# Fitting an antibody to the helices of FliS

The site on FliS, a flagellar export chaperone from Bacillota, mixes oily and charged chemistry. Leucines and phenylalanines share a helical surface and an adjoining loop with aspartate and glutamate. An antibody must cover the nonpolar patches while leaving the acids in contact with water or a suitable partner.

Target sequence: MNDPYKNYKDNSINTMTRGEQLILLLDKAVQRLTIVSLMMEDGNFTEAIINLNKTRDIFNYLMACLDKKFEFATDLLQLYSFINAEIVKAAGKKDKTAIDNLIPIVIELRDTWKEAEKLARINK

Starting antibody Fv: VH: EVQLQESGPSLVKPSQTLSLTCSVTGDTSKLARWNWIRKFPGNKLEYMGYIFFEDNTKYNPSLKSRISITRDTSKNQYYLQLNSVTTEDTATYYCARSLFMGAMDYWGQGTTLTVSS VL: DVLMTQTPLSLPVSLGDQASISCRSSQSLVDSNGVNYLEWYLQKPGQSPKLLIYKASNRASGVPDRFSGSGSGTDFTLKISRVEAEDLGVYYCFQLRHSPSTFGAGTKLELK

Predicted structure:
């Protein structure tokens, strides 16, 4: 399995909470999808597809690491699977609009974890 | 500002189907759950179920054979259907939003439904 | 179903009093990550329920700091440090750890 953390310095990731690690991956996913949208606008589909594959690696990792006992695990699994399926379709159709529609979904998911991590720090 | 409003009939006869609409304005969320709750005479609350992203639903098992929650995303409307009602279904019905992994932060005003022959 | 037992069912107070409401669940509400799936709602007369506390101890947006939630597992407490007239109504605890999600019977906070 591709490790989406391998592009980060290992020591800083190893000291992060699980919530901080999730936020980092989701930030990276937002960044990659945003760059893909620009690459597609410019007609650079070769680089867009490379970045889409790296984005899929993030969500594959999140699905593989999902705690199935988590109250929202079923909803998260459905959401991650949807995002990956949309990425595959957008890559095949070179569909910038499909990518642009995914960006706010991934942003809202990231912001959900940001709020949860903020509350955990306040309560510790 | 997010606003929810329930609408539908105030009176239904036993054995009929209750149908209610939750109309939503001001919501920008992509990942909310849209919940239905009812309050019986005597102030007891019951959680009925929700609809989530891509029409995933989850229902209270006590209602599973009778309940259906659906939506029309083009109208920002969410629908509760409850089949084969009895006088025990007399209640005030609420719809409520919860953000993903969050609590029910916005509620409708409620609509009272009486089941009477 | 998880039974949520609230005590007391009626709580007469004077304005400025401290108030304390207990909620006990028949099953643990904590998950493997230490999160307690317990919420508190207030329904004022003639209004819809309003979220006060989520995940046992976190105040919702706009909720005054005189409200505090505590507890873990099966025993939870809502405290109001100085009751104001706007705090009167029925308080419900709610669990969403176990299907079906269930409410407590409510605690009516009322003036003596």
């Amino acid at each position: 399995m591709n490790d989406p953390y391998k592009n980060y310095k290992d020591n800083s990731i190893n000291t992060m909470t699980r919530g901080e690690q999730l936020i980092l991956l989701l930030d990276k996913a937002v960044q990659r999808l945003t760059i893909v949208s620009l690459m597609m606008e410019d007609g650079n589909f070769t680089e867009a597809i490379i970045n889409l594959n790296k984005t899929r690696d993030i969500f594959n990792y999140l699905m593989a690491c999902l705690d199935k006992k988590f109250e929202f695990a079923t909803d998260l699994l459905q959401l991650y699977s949807f995002i990956n399926a949309e990425i595959v379709k957008a890559a095949g159709k070179k569909d910038k609009t499909a990518i642009d529609n995914l960006i706010p979904i991934v942003i809202e998911l990231r912001d959900t974890w940001k709020e949860a991590e903020k509350l955990a720090r306040i309560n510790k | 500002e997010v606003q929810l409003q329930e609408s539908g009939p105030s009176l239904v006869k036993p054995s009929q189907t209750l149908s209610l609409t939750c109309s939503v304005t001001g919501d920008t969320s992509k990942l909310a759950r849209w919940n239905w709750i009812r309050k019986f005479p005597g102030n007891k609350l019951e959680y009925m179920g929700y609809i989530f992203f891509e029409d995933n639903t989850k229902y209270n098992p006590s209602l599973k054979s009778r309940i259906s929650i659906t939506r029309d995303t083009s109208k920002n409307q969410y629908y509760l259907q409850l089949n084969s009602v009895t006088t025990e279904d007399t209640a005030t019905y609420y719809c409520a939003r919860s953000l993903f992994m969050g609590a029910m932060d916005y509620w409708g005003q409620g609509t009272t439904l009486t089941v009477s022959s | 179903d998880v039974l949520m037992t609230q005590t007391p069912l009626s709580l007469p107070v004077s304005l400025g009093d401290q108030a304390s409401i207990s909620c006990r669940s028949s099953q643990s509400l904590v998950d493997s990550n230490g999160v307690n799936y317990l919420e508190w709602y207030l329904q004022k007369p003639g209004q819809s329920p309003k979220l006060l506390i989520y995940k046992a101890s976190n105040r919702a947006s706009g909720v005054p700091d005189r409200f505090s939630g505590s507890g873990s597992g099966t025993d939870f407490t809502l405290k109001i440090s100085r009751v104001e007239a706007e705090d009167l109504g029925v308080y419900y605890c709610f669990q969403l750890r176990h299907s079906p999600s269930t409410f407590g019977a409510g605690t009516k906070l009322e003036l003596k």

All structures and effects here are computed by prediction rather than measured. Numbering runs sequentially along each chain, not by an antibody scheme. Binder residues are labelled heavy or light, and all others belong to the target.

## Heavy-chain loops on the helical face

The first variant carries heavy L31V in CDR-H1. The leucine rests against L79, E108 and L109, and its backbone hydrogen-bonds to E108. Against the starting design, the mutation is predicted to give a poorer binder. Valine keeps L79 and E108 but loses L109 and the backbone bond, although heavy S29 gains a bond to E108. The shorter side chain probably cannot reach far enough between the helices.

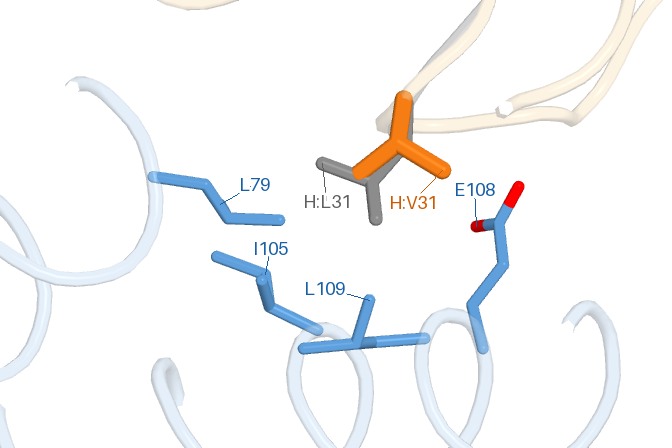
Heavy L31V beside L79, I105, E108 and L109, with the old side chain gray, the new one orange and target residues blue. Each close-up shows one of several predicted models, with close polar atoms joined by dashes; the text counts only contacts that most of the models share.

Heavy F100Y adds a hydroxyl to a CDR-H3 ring that contacts F72, D75, L76 and L109. Predicted affinity falls far below that of the starting design. The model cannot place this variant reliably, so its contacts are unknown. The hydroxyl may be crowded, or stripped of water without finding a partner.

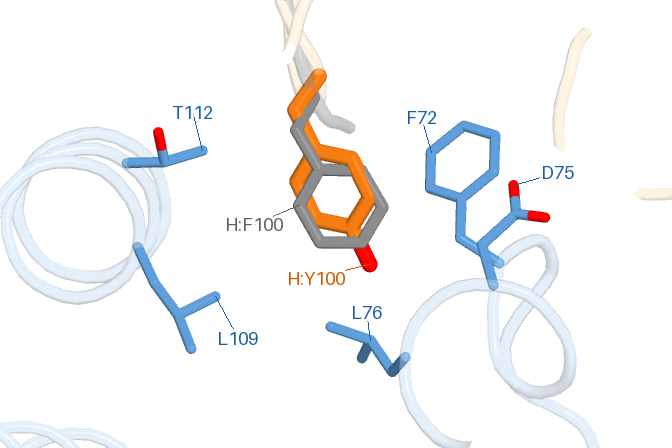
Heavy F100Y with F72, D75, L76, L109 and T112.

Heavy F53Y makes the same substitution in CDR-H2, where the ring lies against L79, F82 and I105. With it in place, the binder is expected to underperform the starting design. Tyrosine touches the same residues, so lost contacts do not explain the result. A polar group may simply be costly on this oily patch.

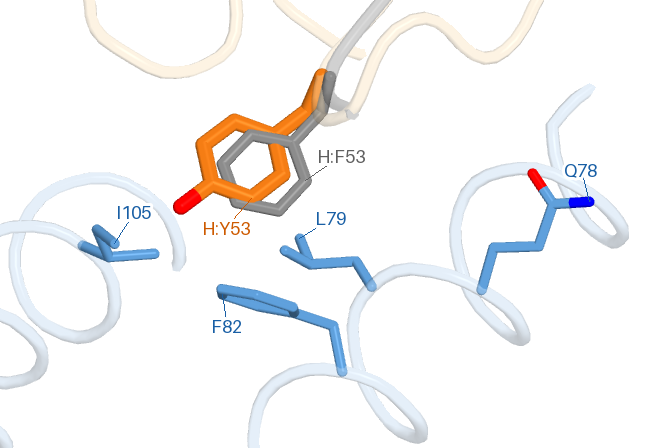
Heavy F53Y with Q78, L79, F82 and I105.

Heavy F53L instead replaces that ring on L79, F82 and I105 with an aliphatic side chain. This binder is predicted to stick about as well as the starting design, which is retained. Leucine contacts Q78 and L79 but gives up F82 and I105, and heavy F100 loses F72. Taken with the tyrosine result, this suggests that being nonpolar matters more here than being aromatic.

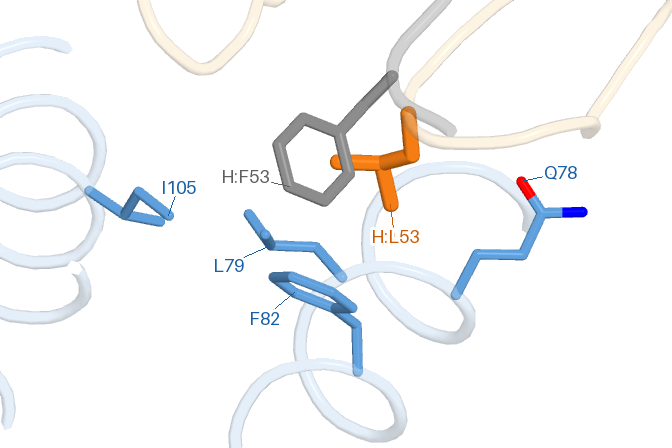
Heavy F53L with Q78, L79, F82 and I105.

Heavy S29T adds a methyl group to a serine that only grazes E108. The prediction is a poorer binder than the start. Threonine sits more firmly against E108, but other contacts shift: heavy K30 leaves P104, heavy E54 leaves F82, and heavy F100 trades D75 for W113. Light D31 also approaches the like-charged D67. The local gain seems to come at the price of a less favorable overall fit.

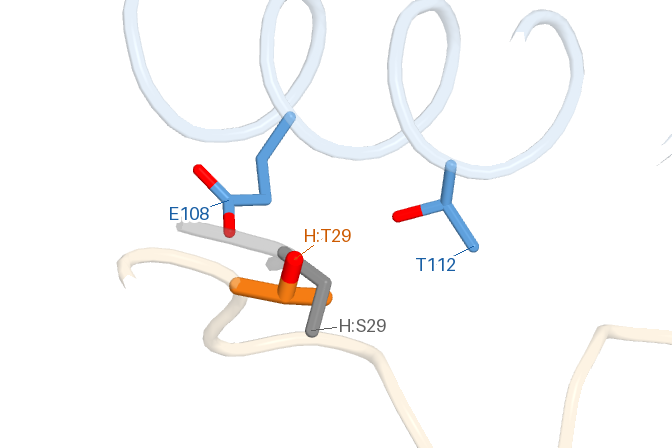
Heavy S29T near E108 and T112, with the old binder laid onto the new pose.

## The light chain and the C-terminal helix

Light V35L lengthens a CDR-L1 residue that has no consistent contact with the target. Predicted affinity rises above that of the starting design, making this the best design so far, and the mutation is carried forward. Leucine reaches L119 and A120, while light S57 gains a hydrogen bond to N123. The extra carbon probably closes a gap and buries more nonpolar surface.

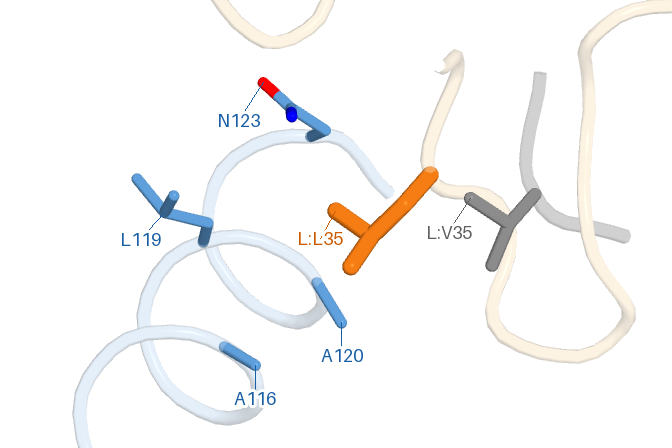
Light V35L with A116, L119, A120 and N123.

## Across the heavy and light loops

The next variant combines heavy K30T and heavy F100L. The lysine contacts P104 and I105 and bonds to E108 through its backbone, while the phenylalanine lies on F72, D75, L76 and L109. The pair is predicted to underperform the best design so far. Threonine adds a hydrogen bond to E108 but leaves P104 and I105, and leucine touches only L76 and T112. New links from heavy K58 and light S99 to E71 apparently do not make up for the lost packing, though neither mutation can be singled out.

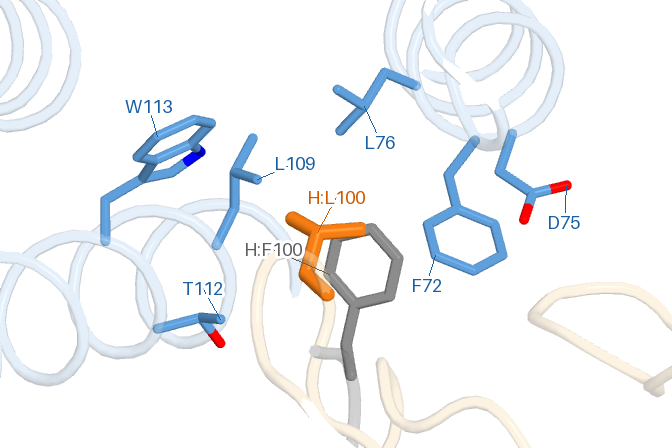
Heavy F100L with F72, D75, L76, L109, T112 and W113.

Heavy L31S comes with light S57D. The leucine contacts L79, E108 and L109, and the light-chain serine hydrogen-bonds to N123. This binder is expected to stick far worse than the best design so far. No dependable structure emerges. Removing a large nonpolar side chain is a plausible cause, but the new aspartate may also contribute.

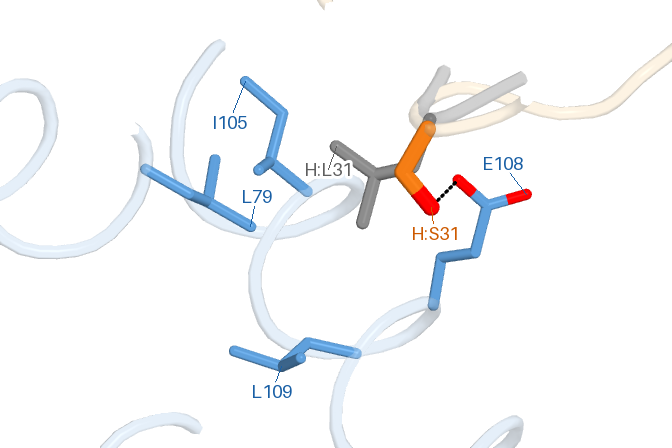
Heavy L31S with L79, I105, E108 and L109.

Heavy L31K alone puts a positive charge where leucine meets L79, E108 and L109. It is predicted to leave a far poorer binder than the best design so far. Again the binding geometry is uncertain. Lysine might seem a natural partner for E108, but this side chain also faces two leucines, where burying a charge would be expensive. All the substitutions tried here are consistent with a need for leucine's reach and oiliness together.

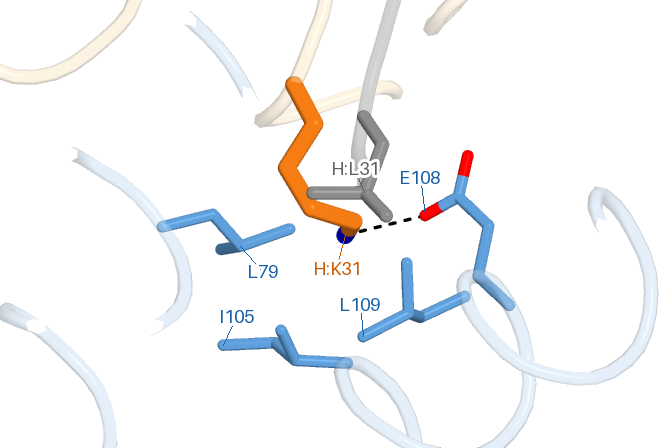
Heavy L31K with L79, I105, E108 and L109.

Heavy E54L replaces a CDR-H2 glutamate that leans on F82. Computed affinity stands about level with that of the best design so far, and the mutation is not kept. Leucine also contacts F82 and adds nothing else. The position may be too exposed for extra hydrophobicity to pay.

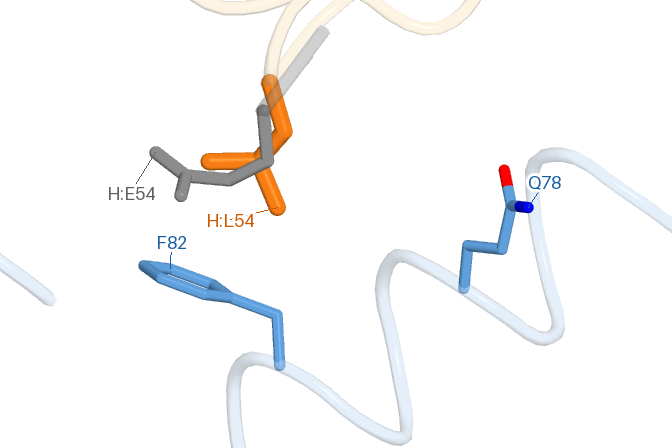
Heavy E54L with Q78 and F82.

Heavy F100V and heavy M101I change adjacent CDR-H3 residues. The phenylalanine touches F72, D75, L76 and L109, and the methionine touches F70, F72, T112 and W113. With both mutations, the modelled binder underperforms the best design so far. Valine contacts only T112, and isoleucine contacts T112, W113 and A116, so neither reaches F70 or F72. These beta-branched side chains may be too compact to span helix and loop, but their separate effects are unknown.

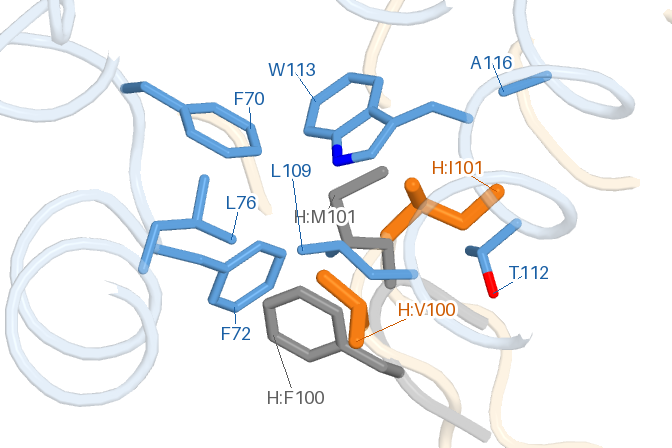
Heavy F100V and heavy M101I with F70, F72, L76, L109, T112, W113 and A116.

Heavy E54Q is paired with light L96S in CDR-L3. The glutamate rests on F82, and the leucine brushes E71 and F72. This binder is predicted to stick better than the best design so far, and both mutations are carried forward. Glutamine stays on F82, and serine just grazes E71, so the contacts offer little explanation. Removing a negative charge near an acidic surface could help, but heavy E54L did that without a gain, and the light-chain mutation may matter as much or more.

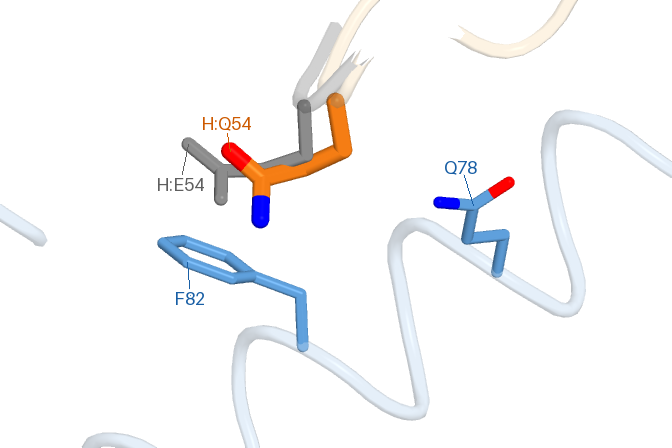
Heavy E54Q with Q78 and F82.

## CDR-H3 and the surrounding loops

Heavy F100A removes the ring, which now contacts F72, D75 and L76. Against the best design so far, the prediction is a poorer binder. Alanine makes only a glancing contact with T112. Heavy K58 and light S99 gain hydrogen bonds to E71, and light Y37 meets F70, but these probably cannot compensate for the space left empty.

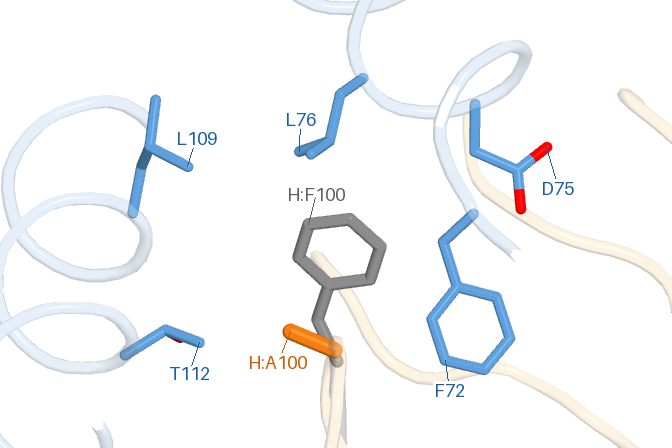
Heavy F100A with F72, D75, L76, L109 and T112.

Heavy F100L, now alone, again replaces the ring on F72, D75 and L76. Predicted affinity is roughly level with that of the best design so far, and phenylalanine stays. Leucine contacts T112 instead, and the salt bridge from heavy R33 to D75 disappears. Those changes do not explain the tie, although leucine may retain enough nonpolar bulk where alanine does not. The result casts suspicion on heavy K30T in the earlier pair, with the caution that the background has since changed.

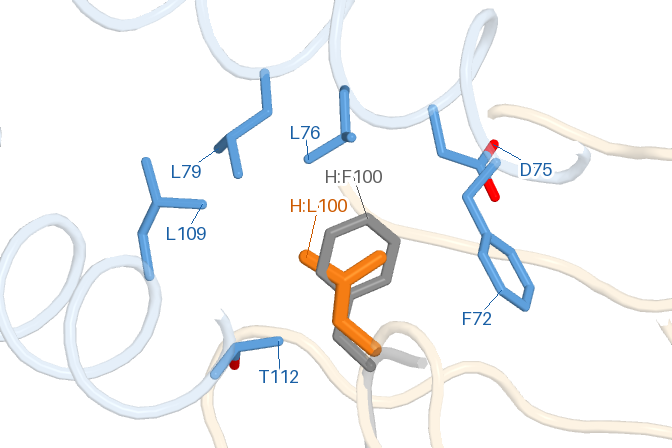
Heavy F100L with F72, D75, L76, L79, L109 and T112.

Heavy N56E comes with light N33S. The heavy-chain asparagine hydrogen-bonds to D75 and Q78, while the light-chain one lies at the fringe of W113 and A120. The variant is expected to underperform the best design so far by a wide margin. Glutamate still touches Q78 but loses the hydrogen bonds, and serine only skims A120. Replacing a hydrogen-bond donor with a negative charge beside D75 is a likely cause, though it is not tested alone.

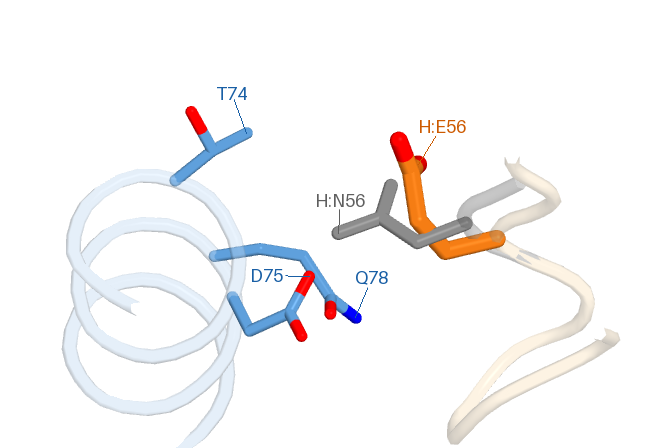
Heavy N56E with T74, D75 and Q78.

Heavy A32V enlarges a CDR-H1 residue that makes no lasting target contact. This binder is predicted to stick better than the best design so far, and the mutation is kept. Valine also stays clear of the target, but heavy K58 gains a hydrogen bond to the backbone of E71. The effect is presumably indirect, perhaps through firmer packing beneath the heavy-chain loops.

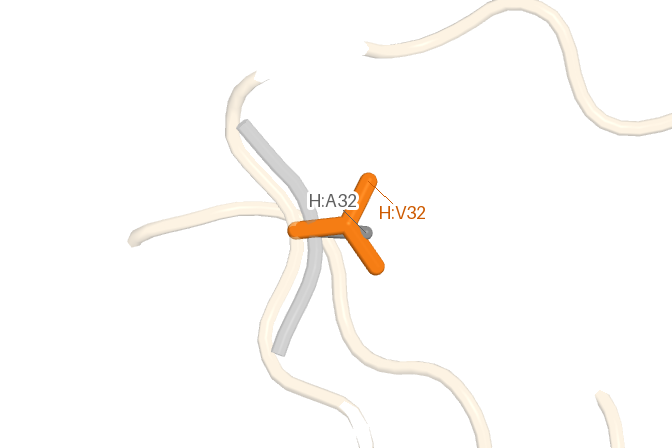
Heavy A32V, with no target residue close enough to be drawn.

## What FliS asks of a binder

The best design overall carries heavy A32V and E54Q with light V35L and L96S. It is predicted to bind far better than the start, and its interface is modelled with confidence.

Final antibody Fv: VH: EVQLQESGPSLVKPSQTLSLTCSVTGDTSKLVRWNWIRKFPGNKLEYMGYIFFQDNTKYNPSLKSRISITRDTSKNQYYLQLNSVTTEDTATYYCARSLFMGAMDYWGQGTTLTVSS VL: DVLMTQTPLSLPVSLGDQASISCRSSQSLVDSNGLNYLEWYLQKPGQSPKLLIYKASNRASGVPDRFSGSGSGTDFTLKISRVEAEDLGVYYCFQSRHSPSTFGAGTKLELK

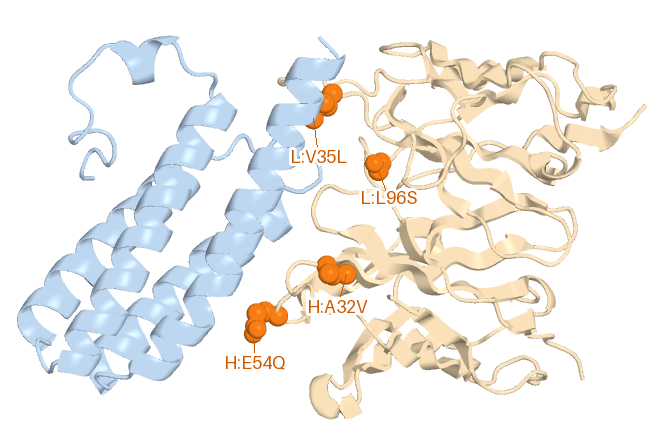
The final complex, with the target pale blue, the binder pale orange and the side chains that differ from the start shown as orange spheres.

The predictions favor substantial nonpolar side chains at the center of the interface. Heavy L31 lies against L79 and L109, and phenylalanine or leucine serves at heavy 53 near L79 and at heavy 100 in CDR-H3. Heavy M101 spans F72, T112 and W113, although it is never varied alone. Light L35 extends the nonpolar contact to L119 and A120.

Around this core, the favored design meets the target's acids with donors and positive charges. Heavy R33 pairs with E71 and D75, heavy K58 with E71, and the backbones of heavy K30 and L31 with E108. Heavy N56 bonds to Q78 and light S57 to N123. Away from close contact, valine is preferred to alanine at heavy 32, and heavy Q54 with light S96 is favored as a pair.

The predictions argue against tyrosine at heavy 53 or 100, alanine at heavy 100, threonine at heavy 29, and a shorter or charged side chain at heavy 31. More tentatively, they also disfavor an acid at heavy 56, next to D75.